The target is translation initiation factor 6 from Candidatus Woesearchaeota: MPFPQTGVSQSNCALNNMKIAKLSFYGNPNIGLYAYATDRYCLVGRGVADRFISDIEKHLRVPVHRVNIAGTSLIGALVAGNSRCLLLPKIVFDDEIKELEAFGITCRVLNTDLTALGNNIVCNDRGAIISAEYSDDEKKAIEEALGVPAAKMKIGGVDVVGSSVAANQRAGLIHIGASGEEKREVEKMLGISLERTTVNFGNPYVSSGLILNSKGLIMGEPTTTIEVMQIQDAFTE

The starting design is an 80-residue minibinder: GFDELLEETRENYKEAQEEFIEAVKKGSKGDLKKVLKKANAYIEPLKLLKQLFPSPENDKKVEELKKELEKLVEEIEEAL

Computed backbone of the complex, before any changes:
Amino acid sequence: MPFPQTGVSQSNCALNNMKIAKLSFYGNPNIGLYAYATDRYCLVGRGVADRFISDIEKHLRVPVHRVNIAGTSLIGALVAGNSRCLLLPKIVFDDEIKELEAFGITCRVLNTDLTALGNNIVCNDRGAIISAEYSDDEKKAIEEALGVPAAKMKIGGVDVVGSSVAANQRAGLIHIGASGEEKREVEKMLGISLERTTVNFGNPYVSSGLILNSKGLIMGEPTTTIEVMQIQDAFTE
Amino acid sequence: GFDELLEETRENYKEAQEEFIEAVKKGSKGDLKKVLKKANAYIEPLKLLKQLFPSPENDKKVEELKKELEKLVEEIEEAL
């Protein structure tokens, strides 16, 4: 009888972990370009209205911080990271780093000409997939910062592997044009299962249309009922 | 969308122009180096906009602002 008083909830918590919602920012359904989420926080560009902040906090169950990177709200295109650190492009300003550190975020600046880190890196706490355009020295720097092994790949013939895969620590989605071999390689590196899908009514760049962590997933408004069902199936297993 | 992100960069450019003028008035090489870093950095979001929202009209707008930023970079470098 005393267990209900401990604040420990049992039973169906795993079945209800993923909250699903649809949003558009400024009429733009590519919400993943403007945001970056983990299980500890979510970053959004400074111009995001308060109502969207509340929706993100509700569904992802983390605090939301307004920041810009290099003066732009394209946060999701510019940053990558895992629970160990947030990778920042070399164009980041010192006051932006200080602001992120004041939120308690461990930051590492990556010295690379491939400044769109979010488009070129997808990772979790087990591994990373990075653009084939990164040098071996840049690969080593990414591995050191994130504390995980990395593999250079193309997916569906494109180098923007971060745009092509959306993942958390348990599951993910991959570009609909990915080959079976590409899918298996990403699954092995990240230690997760992937589903091929589109978002936002046929968009194969799944990261651009999503904001997700282990607690929730937000997708762009044009995402169809069939796409929603495929996305839900990928994350409810 | 495109228009809001381009306007974001235009506002950043105008602020950098003002910072450049103030740095010159003060004779501050430190402020000149800071604004140079900003002006160079703002060119990168424009490259992303061109990739994310390609069209002849958008490309023209991006190139116009890019040229203004490049001219500002040159002016700051000459002042250093």

The site combines a target loop, Ala70 to Leu74, with nearby hydrophobic side chains. From the binder's first helix, Glu8 hydrogen-bonds to the target's Thr72 and Ser73, Asn12 bonds to the Gly71 backbone, and Leu5 rests on Tyr34 and Leu74. The binder's second helix runs from the target's Phe93 and Ile91, past Thr72, to Leu74, Leu78 and Leu33. All structures and binding effects here are computed estimates, and only experiments could confirm them.

The first trial puts asparagine in place of Gly1, leucine in place of Tyr42 and histidine in place of Phe53, and is predicted to bind far worse than its parent, the starting design. No reliable pose emerges. Positions 1 and 53 only graze the target, so losing the Tyr42 ring from the target's Phe93 is a plausible cause, though it is not tested alone.

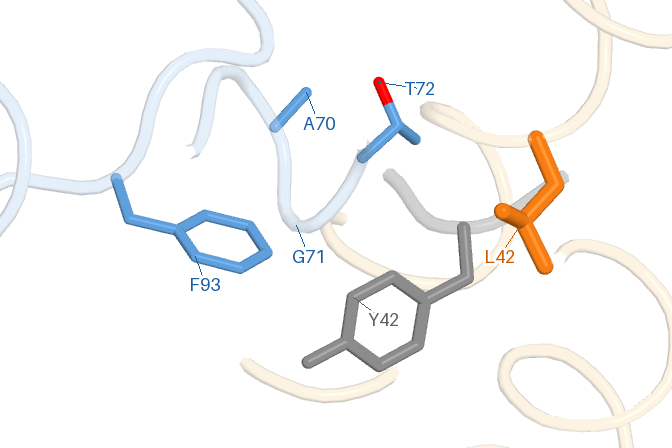
Leucine in place of Tyr42 near the target's Thr72 and Phe93, with the old side chain gray, the new one orange and target residues blue. The close-ups each come from a single predicted structure, whose polar contacts are dashed; only those that persist from model to model count as bonds in the text.

With aspartate in place of Glu4, isoleucine in place of Glu8 and tyrosine in place of Lys37, the design scores far below the parent and has no convincing placement. Isoleucine cannot make Glu8's side-chain hydrogen bonds to the target's Thr72 and Ser73. That makes it the main suspect, since the other two positions were marginal contacts.

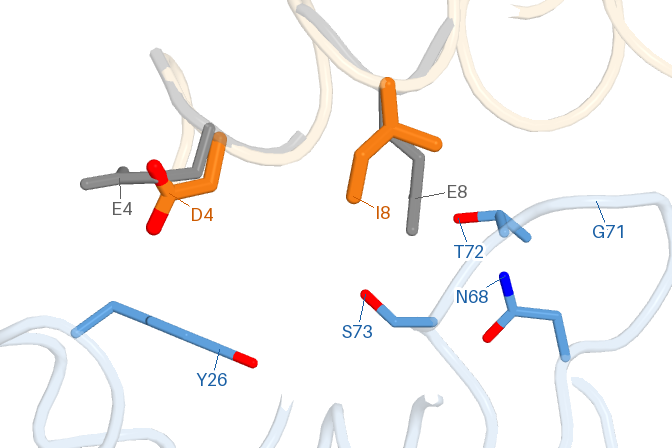
Isoleucine in place of Glu8 and aspartate in place of Glu4, overlaid on the parent's pose near the target's Tyr26, Thr72 and Ser73.

Asparagine in place of Pro45 is predicted to be strongly advantageous. Proline simply lay against the target's Thr72; asparagine keeps that contact and adds a hydrogen bond to the Ala70 backbone. A short amide suits an exposed loop backbone, and removing a proline may also steady the helix. Elsewhere, the binder's Lys37 gains a bond to the target's Val92 backbone, while Glu44 loses one to the target's Thr115. This design becomes the parent.

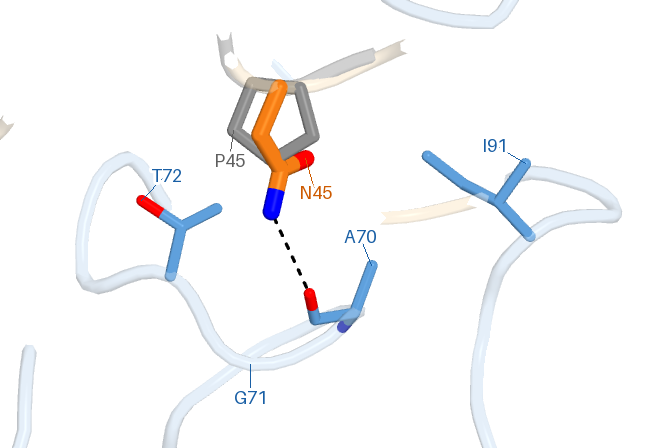
Asparagine in place of Pro45, beside the target's Ala70, Gly71 and Thr72.

Next come glutamine in place of Glu4, leucine in place of Ala41 and tryptophan in place of Tyr42, which together score far below the parent. The pose becomes uncertain. Ala41 had fitted against the target's Ile91 and Phe93, with Tyr42 also on Phe93, so enlarging both may crowd that surface.

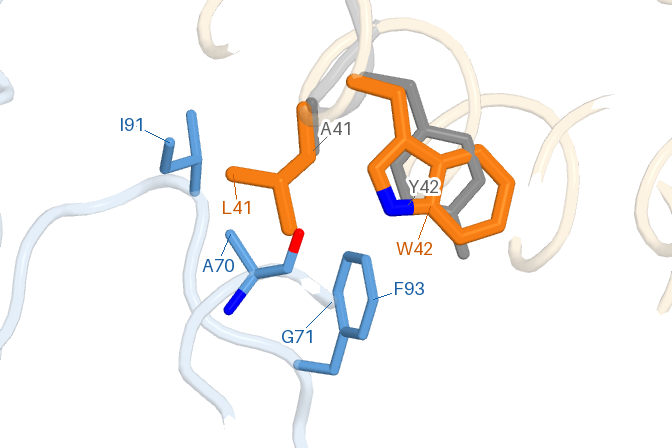
Leucine in place of Ala41 and tryptophan in place of Tyr42, overlaid on the parent's pose by the target's Ile91 and Phe93.

Glutamate in place of Ala41, on its own, is predicted to be severely damaging. Again no dependable pose is found. A longer, charged side chain replaces a methyl group against the target's Ile91 and Phe93; the cost could be bulk, burial of charge, or both.

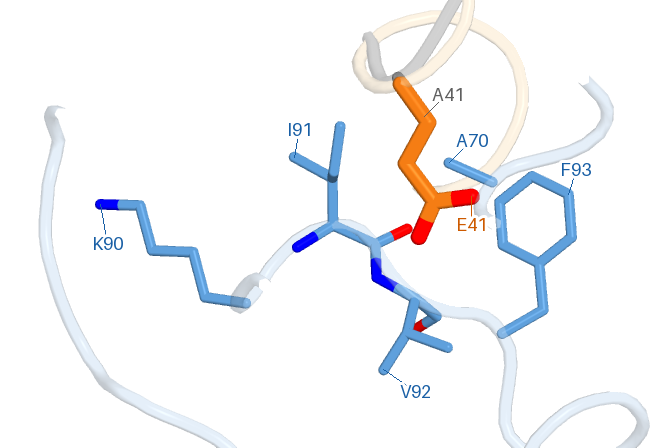
Glutamate in place of Ala41, overlaid on the parent's pose near the target's Ile91, Val92 and Phe93.

Arginine in place of Lys38 is predicted to be tolerated, with essentially no change. It lies on the target's Phe93 as lysine did and adds a salt bridge to Asp95. Such a pair may earn little if it is exposed to water. The parent keeps its lysine.

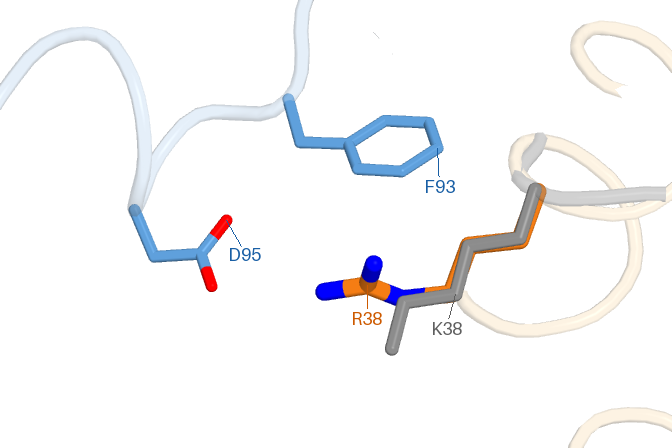
Arginine in place of Lys38, with the target's Phe93 and Asp95.

Putting tyrosine in place of Leu48 gives a design predicted to bind much worse. Leucine nestled among the target's Leu74, Ala77 and Leu78. Tyrosine keeps the first two, reaches Ala116 and hydrogen-bonds to Asn119, but gives up Leu78, and the binder's Leu52 loses the target's Leu33. The new bond apparently cannot repay the disturbed hydrophobic fit.

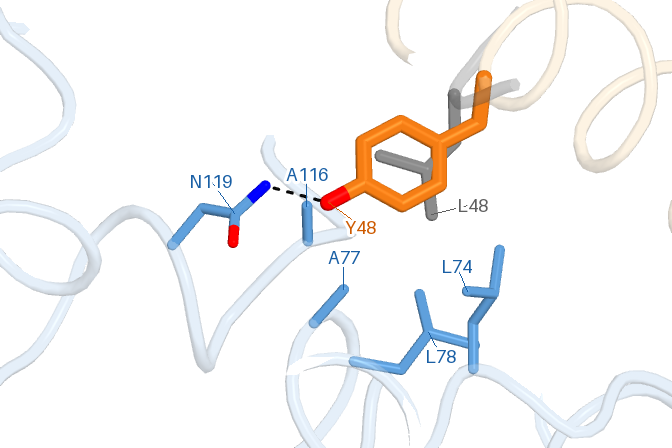
Tyrosine in place of Leu48, among the target's Leu74, Ala77, Leu78, Ala116 and Asn119.

The following trial combines glutamine in place of Glu4, arginine in place of Glu8 and glycine in place of Leu48, and scores far below the parent. Its binding mode is unresolved. Arginine reverses the charge facing the target's Thr72 and Ser73, while glycine removes the side chain covering Leu74 and Leu78. Either might suffice.

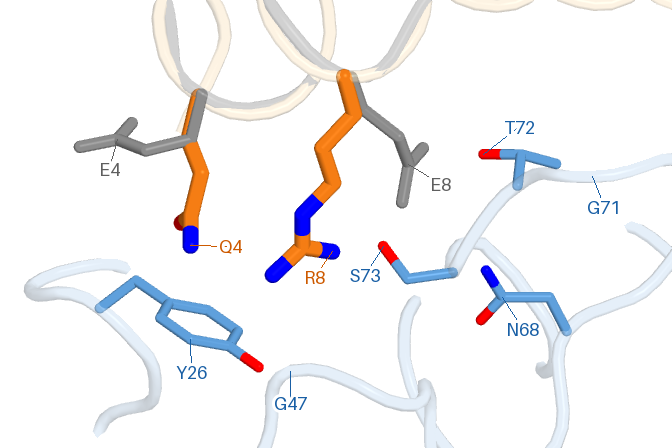
Arginine in place of Glu8 and glutamine in place of Glu4, overlaid on the parent's pose near the target's Tyr26, Thr72 and Ser73.

Aspartate in place of Leu5, histidine in place of Lys37 and alanine in place of Lys61 are together predicted to bind better. Asp5 keeps leucine's contacts with the target's Tyr34 and Leu74 and adds a hydrogen bond to Tyr34. His37 retains the bond to the target's Val92 backbone and now also leans on Ile91 and Phe93. Position 61 has no lasting contact before or after. Both interface changes could help, but their shares cannot be separated. All three mutations pass into the new parent.

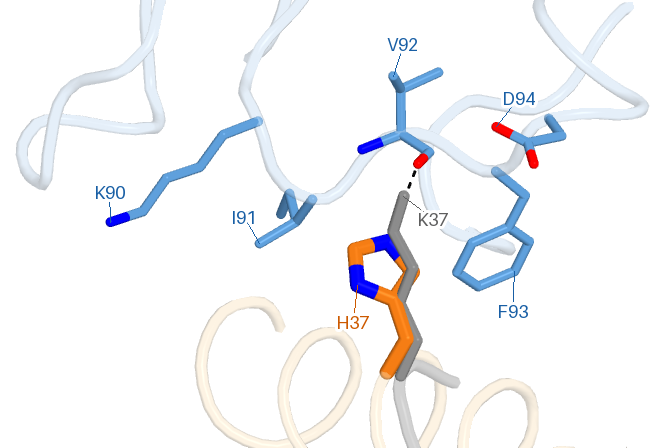
Histidine in place of Lys37, beside the target's Ile91, Val92 and Phe93.

With leucine in place of Glu44, the design is predicted to bind worse. Both side chains touch the target's Ile91, and the bond to Thr115 was already absent, so the contacts do not explain the decline.

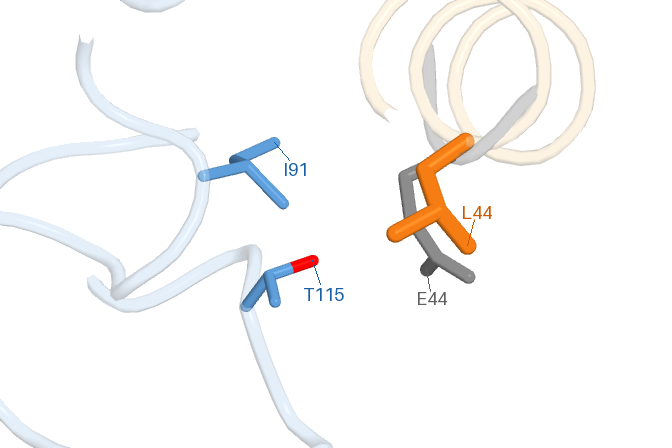
Leucine in place of Glu44, with the target's Ile91 and Thr115.

Threonine in place of Glu8, phenylalanine in place of Ala41 and valine in place of Leu49 prove highly damaging in the prediction, leaving no trustworthy pose. Threonine is probably too short to bridge the target's Thr72 and Ser73, phenylalanine may crowd Ile91 and Phe93, and valine has less reach toward Leu74. No single mutation can be blamed.

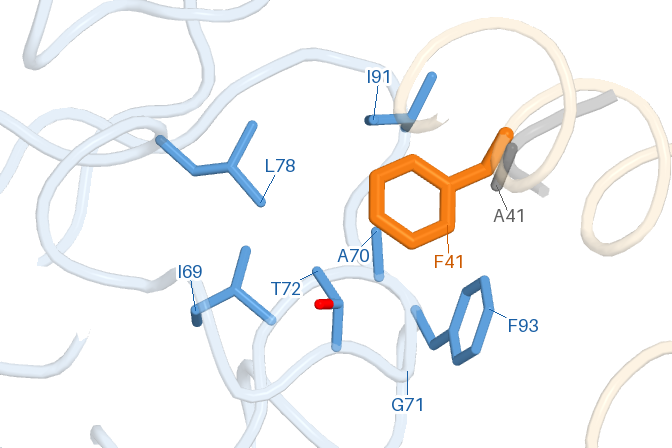
Phenylalanine in place of Ala41, overlaid on the parent's pose near the target's Ala70, Ile91 and Phe93.

A design with leucine in place of Lys38, asparagine in place of Tyr42 and asparagine in place of Leu49 scores far below the parent. It cannot be placed with confidence. Two of the residues lying on the target's Phe93 change at once, and a partner of Leu74 turns polar, so weaker packing at both patches is a reasonable guess.

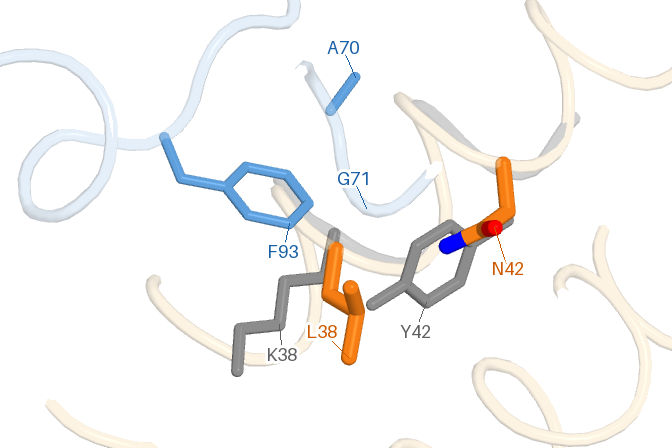
Leucine in place of Lys38 and asparagine in place of Tyr42, overlaid on the parent's pose by the target's Gly71 and Phe93.

Tyrosine in place of Phe53 scores about level with the parent. Phenylalanine only brushed the target's Leu33 and Tyr34, whereas tyrosine hydrogen-bonds to Tyr34. At the rim of the site, that bond may merely replace one to water. The mutation is not kept.

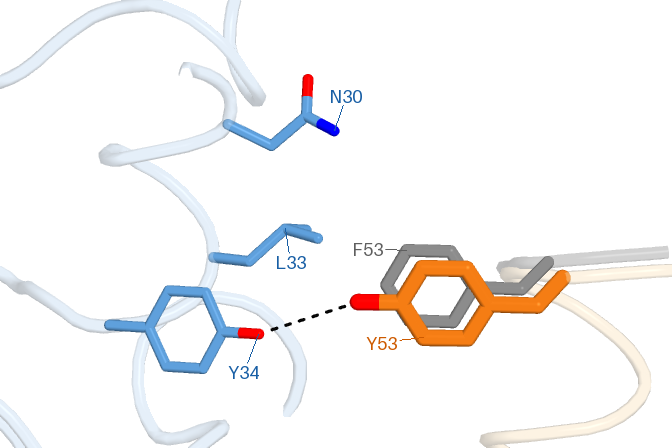
Tyrosine in place of Phe53, near the target's Leu33 and Tyr34.

Glutamine in place of Asn45 is predicted to be damaging. It preserves both the bond to the target's Ala70 backbone and the contact with Thr72. The binder's His37 and Glu44 even gain bonds, to the target's Ile91 backbone and Thr115 respectively. The contacts therefore do not account for the loss, though the longer side chain may fit less comfortably.

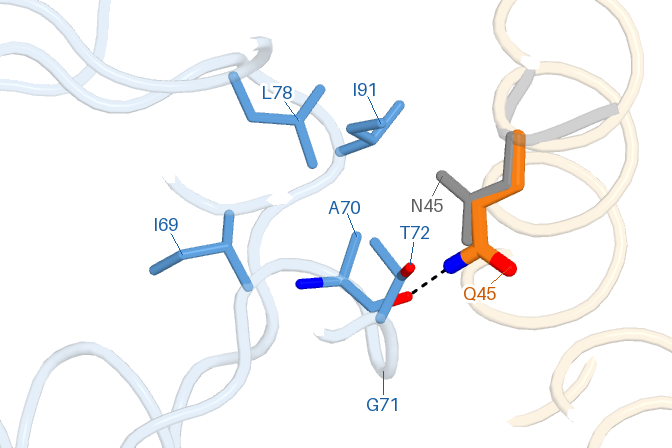
Glutamine in place of Asn45, beside the target's Ala70 and Thr72.

Asparagine in place of Glu8, lysine in place of Tyr42 and glutamine in place of Leu48 are jointly predicted to bind far worse, with no settled pose. Each could contribute: the carboxylate at the target's Thr72 and Ser73 disappears, the ring on Phe93 is gone, and a polar amide replaces the leucine on Leu74 and Leu78.

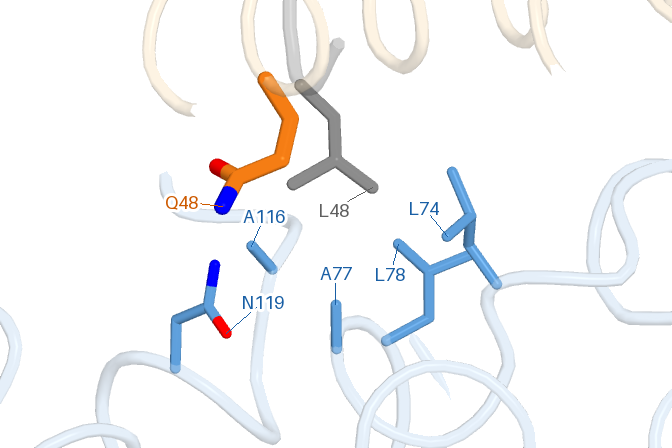
Glutamine in place of Leu48, overlaid on the parent's pose among the target's Leu74, Ala77 and Leu78.

The best design carries Asp5, His37, Asn45 and Ala61. It scores far above the start, and its interface is confidently predicted: GFDEDLEETRENYKEAQEEFIEAVKKGSKGDLKKVLHKANAYIENLKLLKQLFPSPENDKAVEELKKELEKLVEEIEEAL

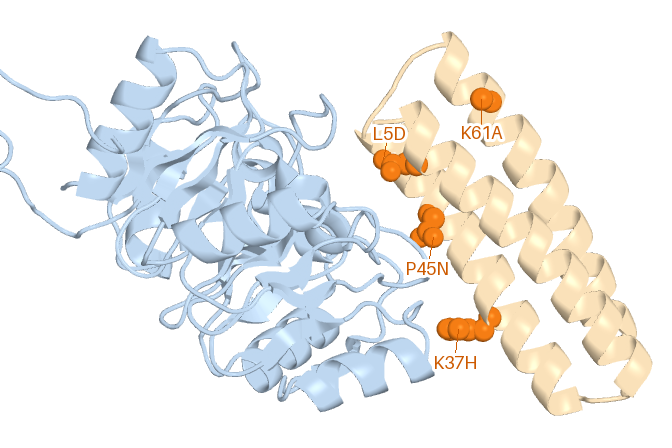
The final complex, with the target pale blue, the binder pale orange and the side chains that differ from the start as orange spheres.

For this target, the predictions favor short polar partners for the Ala70 to Ser73 loop, flanked by close hydrophobic packing. The clearest preference is asparagine at binder position 45, ahead of both proline and glutamine. The binder's Asn12 and Glu8 complete the loop bonding, although Asn12 was never varied and Glu8 changed only alongside other mutations.

Against the target's Ile91 and Phe93, the predictions favor a small Ala41 and, less certainly, an aromatic Tyr42, with lysine or arginine at 38 and glutamate over leucine at 44. His37 there and Asp5 at the target's Tyr34 are supported only as part of a group. The target's Leu74, Leu78 and Leu33 appear well served by the binder's leucines at 48, 49 and 52, with direct evidence only for 48. Avoid bulk or charge at 41, a large ring at 48, and trading a snug fit for an extra hydrogen bond; added polar contacts at the rim bring no predicted gain on their own.